A nanobody against a COX assembly mitochondrial protein

The starting design was a 120-residue nanobody set against a largely helical COX assembly mitochondrial protein from the indigoferoid/millettioid clade, or possibly one domain of it.

Target sequence: MRREDTCERVEKALRECHQRVPPGPSRNSACRHLNQALAMCLVSLACPEESEAVRTLCSTAGTALKRHQCQQAQLSLSRCLSSHQTIP

Starting nanobody: QVKLQQSGGGLVQPGGSLRLSCAASESIFNFLLVGWYRQAPGNQRELVATITIAGRIAYADSVKGRFTISRDNAKNTVYLQMNNLEPGDTAVYYCNLLQFVAGGGFWFYWGQGTQVTVSS

Modelled complex:
Amino acid sequence: MRREDTCERVEKALRECHQRVPPGPSRNSACRHLNQALAMCLVSLACPEESEAVRTLCSTAGTALKRHQCQQAQLSLSRCLSSHQTIP
Amino acid sequence: QVKLQQSGGGLVQPGGSLRLSCAASESIFNFLLVGWYRQAPGNQRELVATITIAGRIAYADSVKGRFTISRDNAKNTVYLQMNNLEPGDTAVYYCNLLQFVAGGGFWFYWGQGTQVTVSS
């Protein structure tokens, strides 16, 4: 089982980035990689299969069927995430 | 890039009510989780309320029964109705959205923050 210290390290790094960069438009840009890394880490840890389905089915624009499949994958991830109320 | 515009904060007396709004630049039904957080001076940011794309809602114990999260998908807006406010609710309130970003995984979007002050 993977250790969870990777997500904790990214969370600490993001908090530090927010402390160093004043609130405002530049904070989103300066801390963006940490924001994305933390979100990916937490979602994948909590709901790995559902998050992969969203990444796969929602990655491109497509037919009405593909849009429906993407929406269903998002609902499935959403249901999984709500059972793990520790996602920030 | 999704942009979030918050409004509705201010100064209120204990027992009063405020409604916070968070308007998104695109459809909020595409967000997997939408939430409100707050941060008082000297404290870490804490979760207040969330609503998922599936419509499930969760609240922090300290606000249950007093606060209500809701969304209006037509207006791309999330709300936090805060009733029976107490001095301990004094904080900067942030809305937060979790979205899948094609090619980039998942991303949190944060609003700019709005001050809520509860003072007699």
């Amino acid at each position: 089982m993977r250790r969870e210290d990777t997500c904790e390290r990214v969370e600490k790094a993001l908090r530090e980035c927010h402390q160093r960069v004043p609130p405002g438009p530049s904070r989103n840009s300066a801390c963006r990689h940490l924001n994305q890394a933390l979100a990916m880490c937490l979602v994948s840890l909590a709901c790995p299969e559902e998050s992969e389905a969203v990444r796969t089915l929602c990655s491109t624009a497509g037919t009405a069927l593909k849009r429906h499949q993407c929406q269903q994958a998002q609902l499935s991830l959403s249901r999984c995430l709500s059972s793990h109320q520790t996602i920030p | 890039q999704v942009k979030l515009q918050q409004s509705g904060g201010g100064l209120v007396q204990p027992g009063g009510s405020l409604r916070l709004s968070c308007a998104a630049s695109e459809s909020i039904f595409n967000f997997l989780l939408v939430g409100w957080y707050r941060q008082a001076p000297g404290n870490q940011r804490e979760l207040v309320a969330t609503i998922t794309i599936a419509g499930r809602i969760a609240y922090a114990d300290s606000v249950k029964g007093r606060f209500t999260i809701s969304r209006d998908n037509a207006k791309n807006t999330v709300y936090l109705q805060m009733n029976n406010l107490e001095p301990g609710d004094t904080a900067v309130y942030y809305c937060n959205l979790l979205q899948f970003v094609a090619g980039g995984g998942f991303w949190f979007y944060w609003g700019q923050g709005t001050q809520v002050t509860v003072s007699s």

Numbering runs sequentially along each chain and follows no antibody scheme. All structures and outcomes here come from predictions of the interface, and no affinity was measured.

CDR3 made most of the contacts. Its F100 and F106 lay against the target's helices around V43, V54 and R55, while W107 and F108 covered the target stretch from R32 to A39. CDR1 and CDR2 met the target helix running from Q74 to S82, and framework residue Y37 held the target's terminal P88. Each round made one or more swaps in the nanobody and was compared with the baseline, the best design up to that point.

Round 1. T52→D and A54→E put two acids into CDR2, where the threonine had rested on target S82 and the alanine had grazed target S78. The variant scored about level with the baseline and was not kept. It sat in a different pose, with D52 hydrogen-bonded to target Q74 and E54 brushing target M40, so it said little about either acid in the original pose.

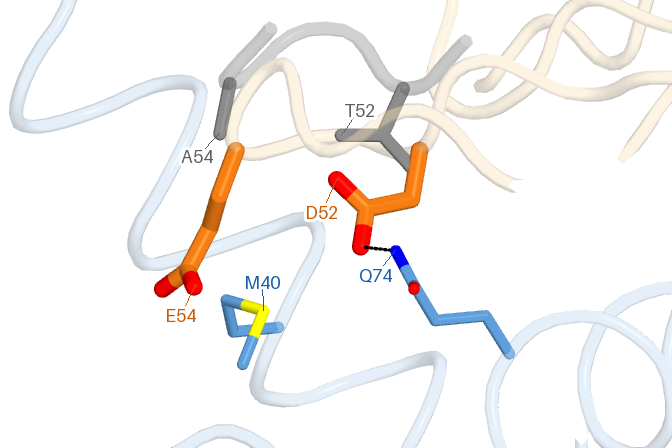
T52→D and A54→E near target M40 and Q74, with the old binder laid onto the new pose, old side chains gray, new ones orange and target residues blue. These views use one predicted model apiece and draw its polar contacts as dashes; only those that persist from model to model count as bonds in the text.

Round 2. F100→E replaced a CDR3 ring that had lain against target V54, R55 and C58. Predicted affinity fell, and the swap was dropped. The complex could not be modelled reliably. Although an arginine was nearby, this patch probably needed a nonpolar surface, which a carboxylate could not offer.

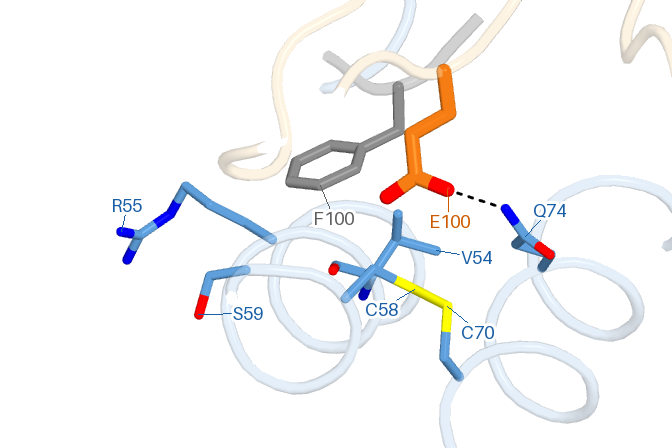
F100→E with target V54, R55, C58 and Q74.

Round 3. I53→T came with F100→Y. The isoleucine had pressed against target L75 and S78, its backbone hydrogen-bonding to the latter, and the phenylalanine had covered target V54, R55 and C58. The modelled interaction was essentially unchanged, so the starting design remained the baseline. Y100 kept the ring's partners, while T53 only skimmed its own. A new contact between binder W110 and target P88 may have offset small losses.

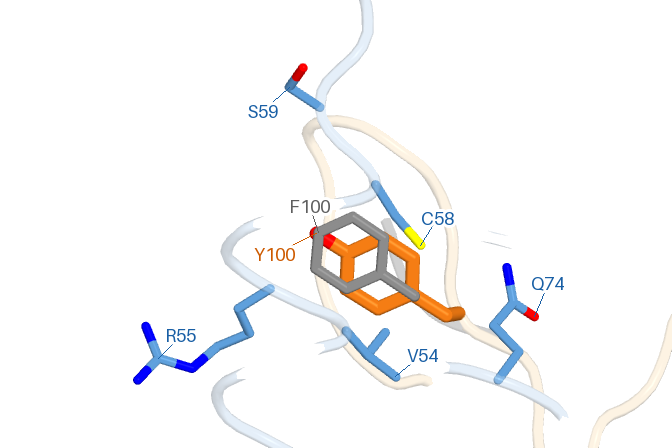
F100→Y with target V54, R55 and C58.

Round 4. A54→E was paired with A58→S in CDR2. The first alanine had just reached target S78, and the second had no consistent partner. The pair was predicted to improve binding and became the baseline. E54 lay along target L75 and formed a salt bridge with target R79, while S58 brushed target S82. Binder L47 and W110 also picked up target Q85 and P88, respectively. The salt bridge was the likeliest contributor, though neither swap was made alone.

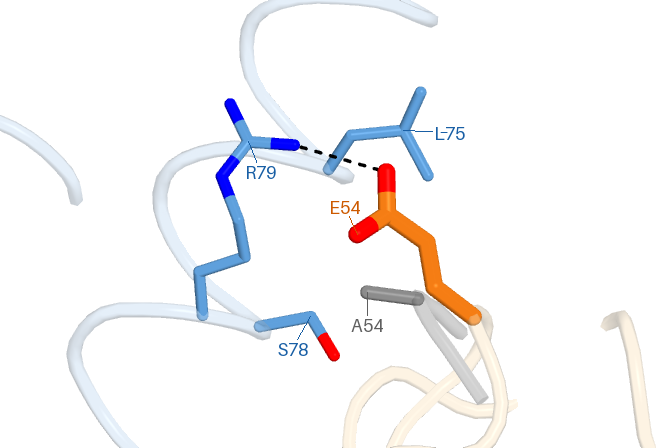
A54→E with target L75, S78 and R79.

Round 5. L32→Y, T52→L and F100→Q touched every CDR. The leucine had contacted target Q74 and made a backbone hydrogen bond to target S78, the threonine had rested on that serine, and the phenylalanine had covered target V54, R55 and C58. The variant scored far below the baseline and was discarded. No dependable pose emerged. A polar residue at 100 echoed round 2, but the bulkier residues at 32 and 52 could also have crowded the helix.

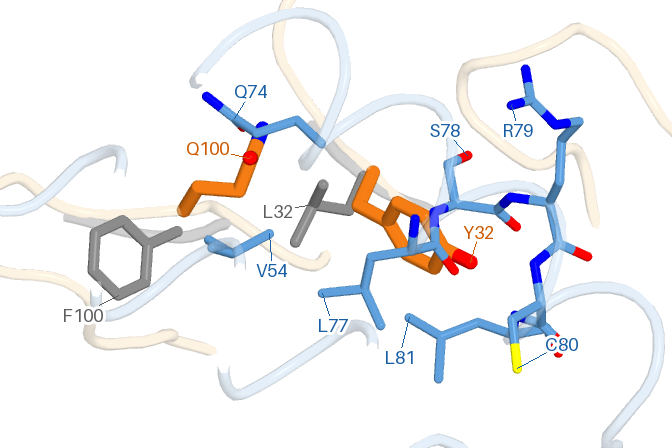
L32→Y and F100→Q, laid onto the earlier design's pose, with target V54, Q74, L77 and S78.

Round 6. F100→Y and A102→G altered the ring over target V54, R55 and C58 and an alanine that had grazed that cysteine. The modelled interaction got weaker, and neither was retained. Y100 lost target R55, G102 had no regular partner, and the backbone hydrogen bonds from binder I53 to target S78 and binder G104 to target Q36 disappeared. A more flexible loop may have contributed.

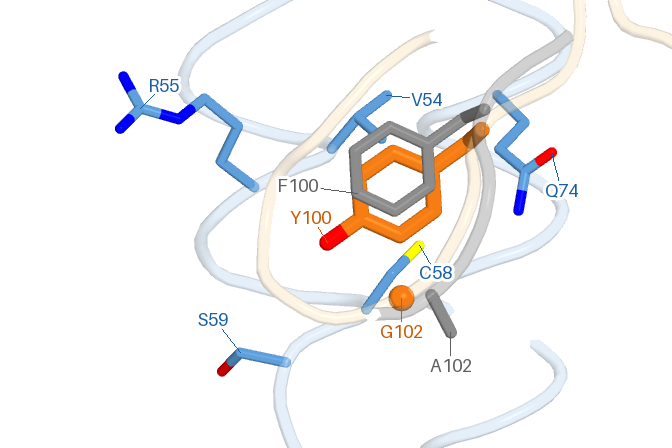
F100→Y and A102→G with target V54, R55, C58 and S59.

Round 7. F100→Y alone added a hydroxyl to the ring facing target V54, R55 and C58. This was predicted to impair binding, so phenylalanine stayed. The tyrosine touched the same residues, leaving the contacts no explanation to offer. Partly burying a hydroxyl may have carried a cost, one that was masked or absent in round 3's different background.

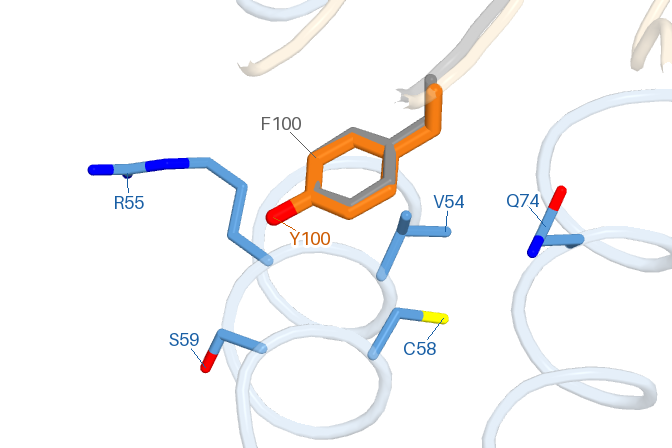
F100→Y with target V54, R55, C58 and S59.

Round 8. E54→M, S58→I and F108→L were made together. The glutamate had engaged target L75 and R79, the serine had brushed target S82, and the phenylalanine had lain against target A39, L42 and P88 with its backbone bonded to target N35. Predicted affinity fell sharply, and the baseline stood. The binder's placement became uncertain. Losing a salt bridge and an aromatic ring at once could account for that, but their shares could not be separated.

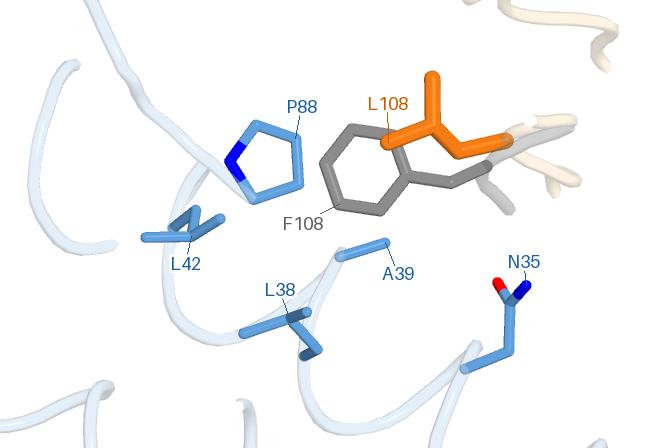
F108→L, laid onto the earlier design's pose, with target N35, L38, A39, L42 and P88.

Round 9. W107→D exchanged a large CDR3 aromatic, which had leaned on target R32, N35 and Q36, for a small acid. The variant scored above the baseline and replaced it. D107 formed a salt bridge with target R32 and a hydrogen bond with target N35 while staying against target Q36. These neighbours were all polar, so matching their chemistry apparently counted for more than covering them, even though binder G104 lost its backbone bond to target Q36.

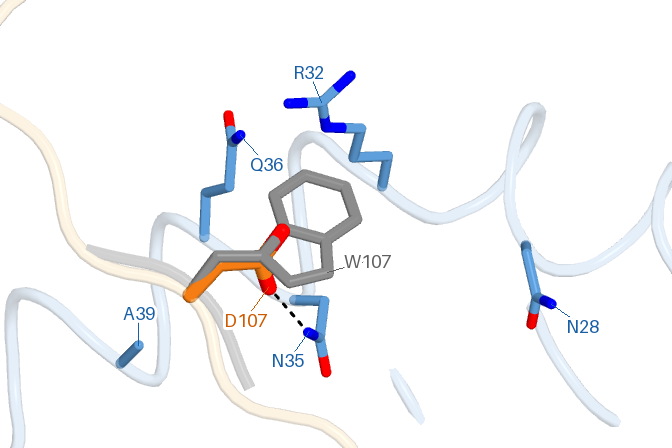
W107→D with target R32, N35 and Q36.

Round 10. F100→Y was combined with F108→G. The first ring had covered target V54, R55 and C58, and the second target L38, A39, L42 and P88. The modelled interaction got much weaker, and both swaps were dropped. Y100 traded target R55 for Q74 and hydrogen-bonded to the backbone of target C58. G108 kept only the backbone bond to target N35. Since tyrosine alone had cost less in round 7, the vacated hydrophobic patch probably added to the loss.

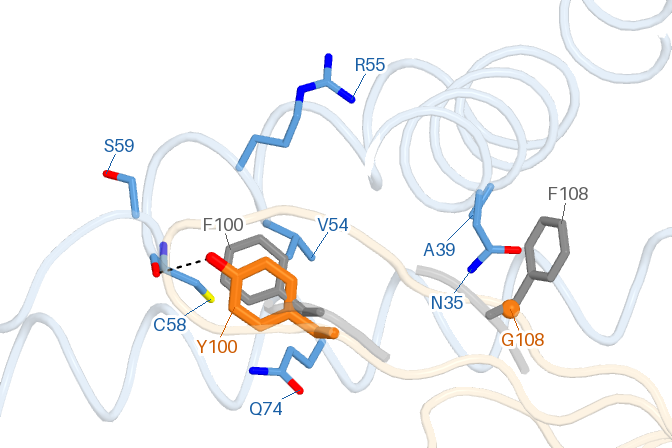
F100→Y and F108→G with target N35, A39, V54, R55 and C58.

Round 11. T50→N, R56→Q and L98→I changed a threonine that had skimmed target S82, an arginine lying against the like-charged target R79, and a leucine resting on target V43. Predicted affinity fell, leaving the baseline in place. N50 hydrogen-bonded to the backbone of target S82, but Q56 had no lasting contact and I98 left target V43, only grazing target L81. Lost packing may have outweighed both the new bond and the relief of charge repulsion.

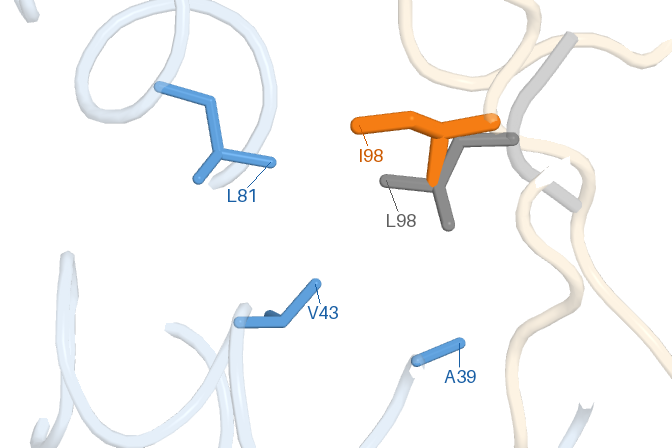
L98→I with target A39, V43 and L81.

Round 12. V34→L and T52→D replaced a CDR1 valine with no regular target partner and the threonine on target S78. The score hardly moved, and the pair was not adopted. L34 likewise stayed off the target, and D52 only skimmed target S78 and S82. Nearby contacts were reshuffled, with binder L32 moving from target Q74 to S78 and L81, apparently for no net benefit.

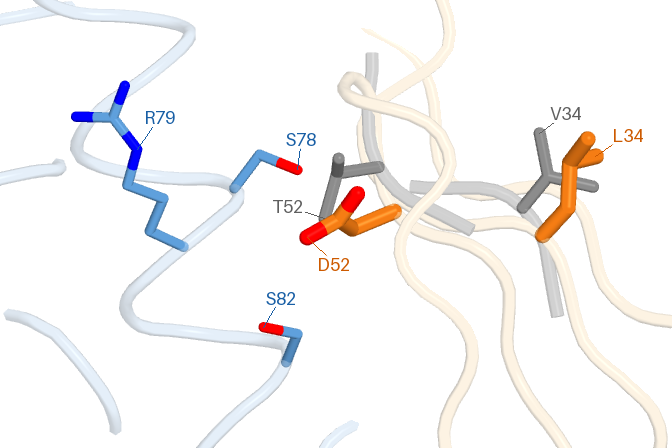
T52→D and V34→L with target S78, R79 and S82.

Round 13. L32→S and F106→V shrank two side chains. The leucine had engaged target Q74 and S78, and the phenylalanine had reached across target A39, M40, V43, S51, V54, R55 and L77. Together they were predicted to impair binding and were discarded. S32 lost its hold, and V106 retained only target A39, M40 and V43. Valine seemed too short to span the helices, although the serine may have shared the cost.

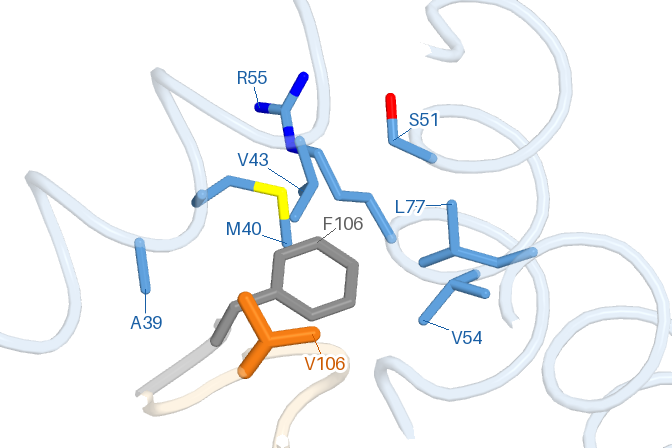
F106→V with target A39, M40, V43, S51, V54, R55 and L77.

Round 14. L32→I, E54→A and F108→V changed the leucine at target Q74 and S78, the glutamate paired with target R79, and the ring over target L38, A39, L42 and P88. This variant scored far below the baseline and went no further. It had no trustworthy pose. As in round 8, the salt bridge and the ring were removed together, so no single swap could be held responsible.

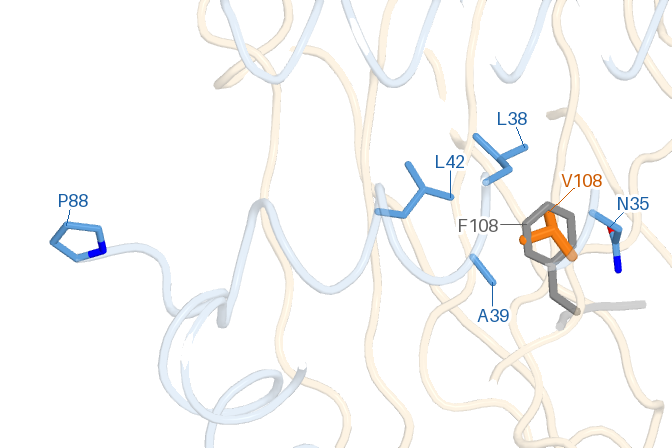
F108→V with target N35, L38, A39, L42 and P88.

Round 15. T52→D was joined by G105→E and Y109→N in CDR3. The threonine had rested on target S78, the glycine had grazed target M40, and the tyrosine had made no consistent contact. Predicted affinity rose, and all three entered the baseline. D52 sat against target S78 and S82, E105 reached target Q36, and binder S58 gained a hydrogen bond to target Q85, while N109 stayed off the target. Aspartate at 52 had brought no gain in rounds 1 and 12, so the CDR3 swaps or the combination may have mattered.

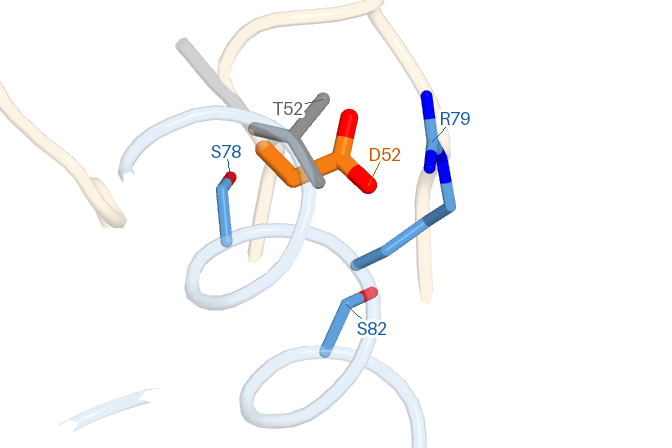
T52→D with target S78, R79 and S82.

Round 16. E54→D shortened by one methylene the acid that had lain along target L75 and paired with target R79. The modelled interaction became far weaker, so glutamate was kept. D54 preserved both contacts, but binder D52 lost target S82, binder R56 lost target R79, and binder S58 no longer bonded to target Q85. The shorter side chain may have held its salt bridge only by pulling CDR2 out of position.

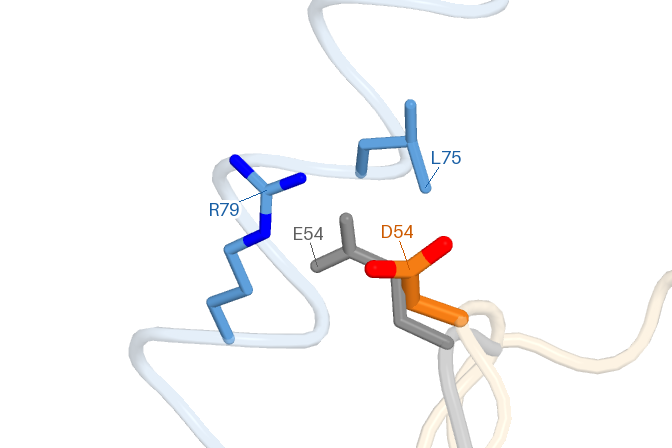
E54→D with target L75 and R79.

Round 17. I53→S, E105→G and F108→L trimmed the isoleucine against target Q74, L75 and S78, the glutamate on target Q36, and the ring over target L38, A39, L42 and P88. The result scored below the baseline and was set aside. S53 only skimmed the helix, G105 grazed target M40, and L108 kept just target P88 and its backbone bond to target N35. Packing thinned at every changed site, so the cost was plausibly shared.

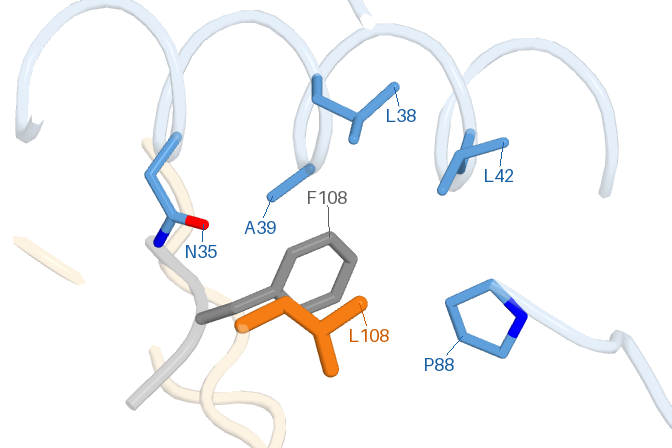
F108→L with target N35, L38, A39, L42 and P88.

Round 18. F108→V by itself replaced the ring covering target L38, A39, L42 and P88. It was predicted to impair binding severely, and phenylalanine stayed. V108 kept the backbone bond to target N35 and touched that residue and target A39, but no longer reached target L38, L42 or P88. The patch appeared to need a large hydrophobic side chain, consistent with the losses whenever glycine, valine or leucine occupied this position.

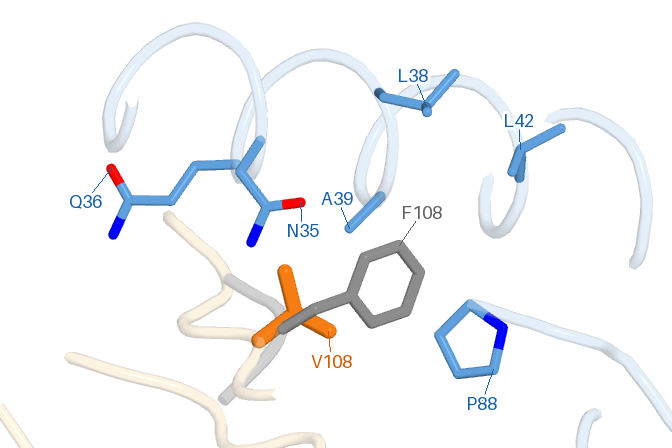
F108→V with target N35, L38, A39, L42 and P88.

Round 19. D52→T, G104→R and E105→G altered the aspartate on target S78 and S82, a glycine that had brushed target M40 and S59, and the glutamate on target Q36. Predicted affinity dropped steeply, and the baseline held. No convincing complex was modelled. Earlier designs had docked with T52 and G105, which cast suspicion on a bulky arginine at a tight spot in the loop, though it was never tested alone.

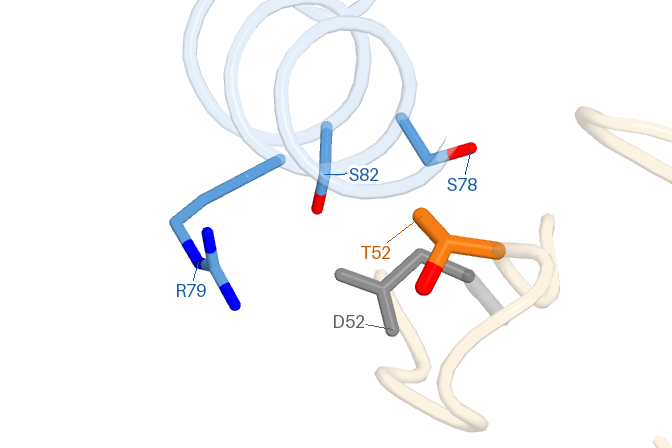
D52→T with target S78, R79 and S82.

The best design was the one from round 15, carrying T52→D, A54→E, A58→S, G105→E, W107→D and Y109→N. It scored far above the starting design, and its interface was predicted with confidence.

Final nanobody: QVKLQQSGGGLVQPGGSLRLSCAASESIFNFLLVGWYRQAPGNQRELVATIDIEGRISYADSVKGRFTISRDNAKNTVYLQMNNLEPGDTAVYYCNLLQFVAGGEFDFNWGQGTQVTVSS

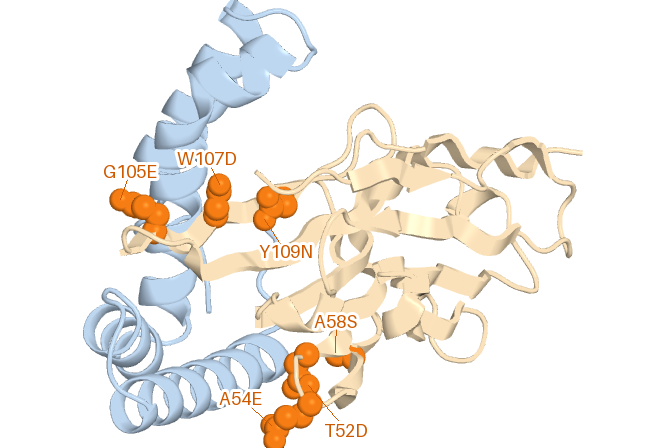
The whole final complex, with the target pale blue, the binder pale orange and side chains that differ from the start shown as orange spheres.

Against this target, the predictions favored a hydrophobic CDR3 anchor with acids placed beside the target's arginines. Binder F108 covered target L38, A39, L42 and P88, binder F100 covered target V54, R55 and C58, and binder F106 spanned the helices from target A39 to L77. Phenylalanine was the preferred residue at each, with single swaps supporting this at 100 and 108. Binder L32, I53 and L98 added packing that seemed worth keeping, though they were changed only in combination.

At the polar edges, the predictions favored aspartate at binder position 107, facing target R32 and N35, and glutamate at 54, with the reach to meet target R79 while leaving CDR2 seated. Binder D52, S58, E105 and N109 arrived in favorable combinations but had no individual proof. The changes to avoid were smaller side chains at 108, a charge or added polarity at 100, and a shorter acid at 54. Less certainly, the predictions also disfavored a small residue at 106 and a bulky cation at 104.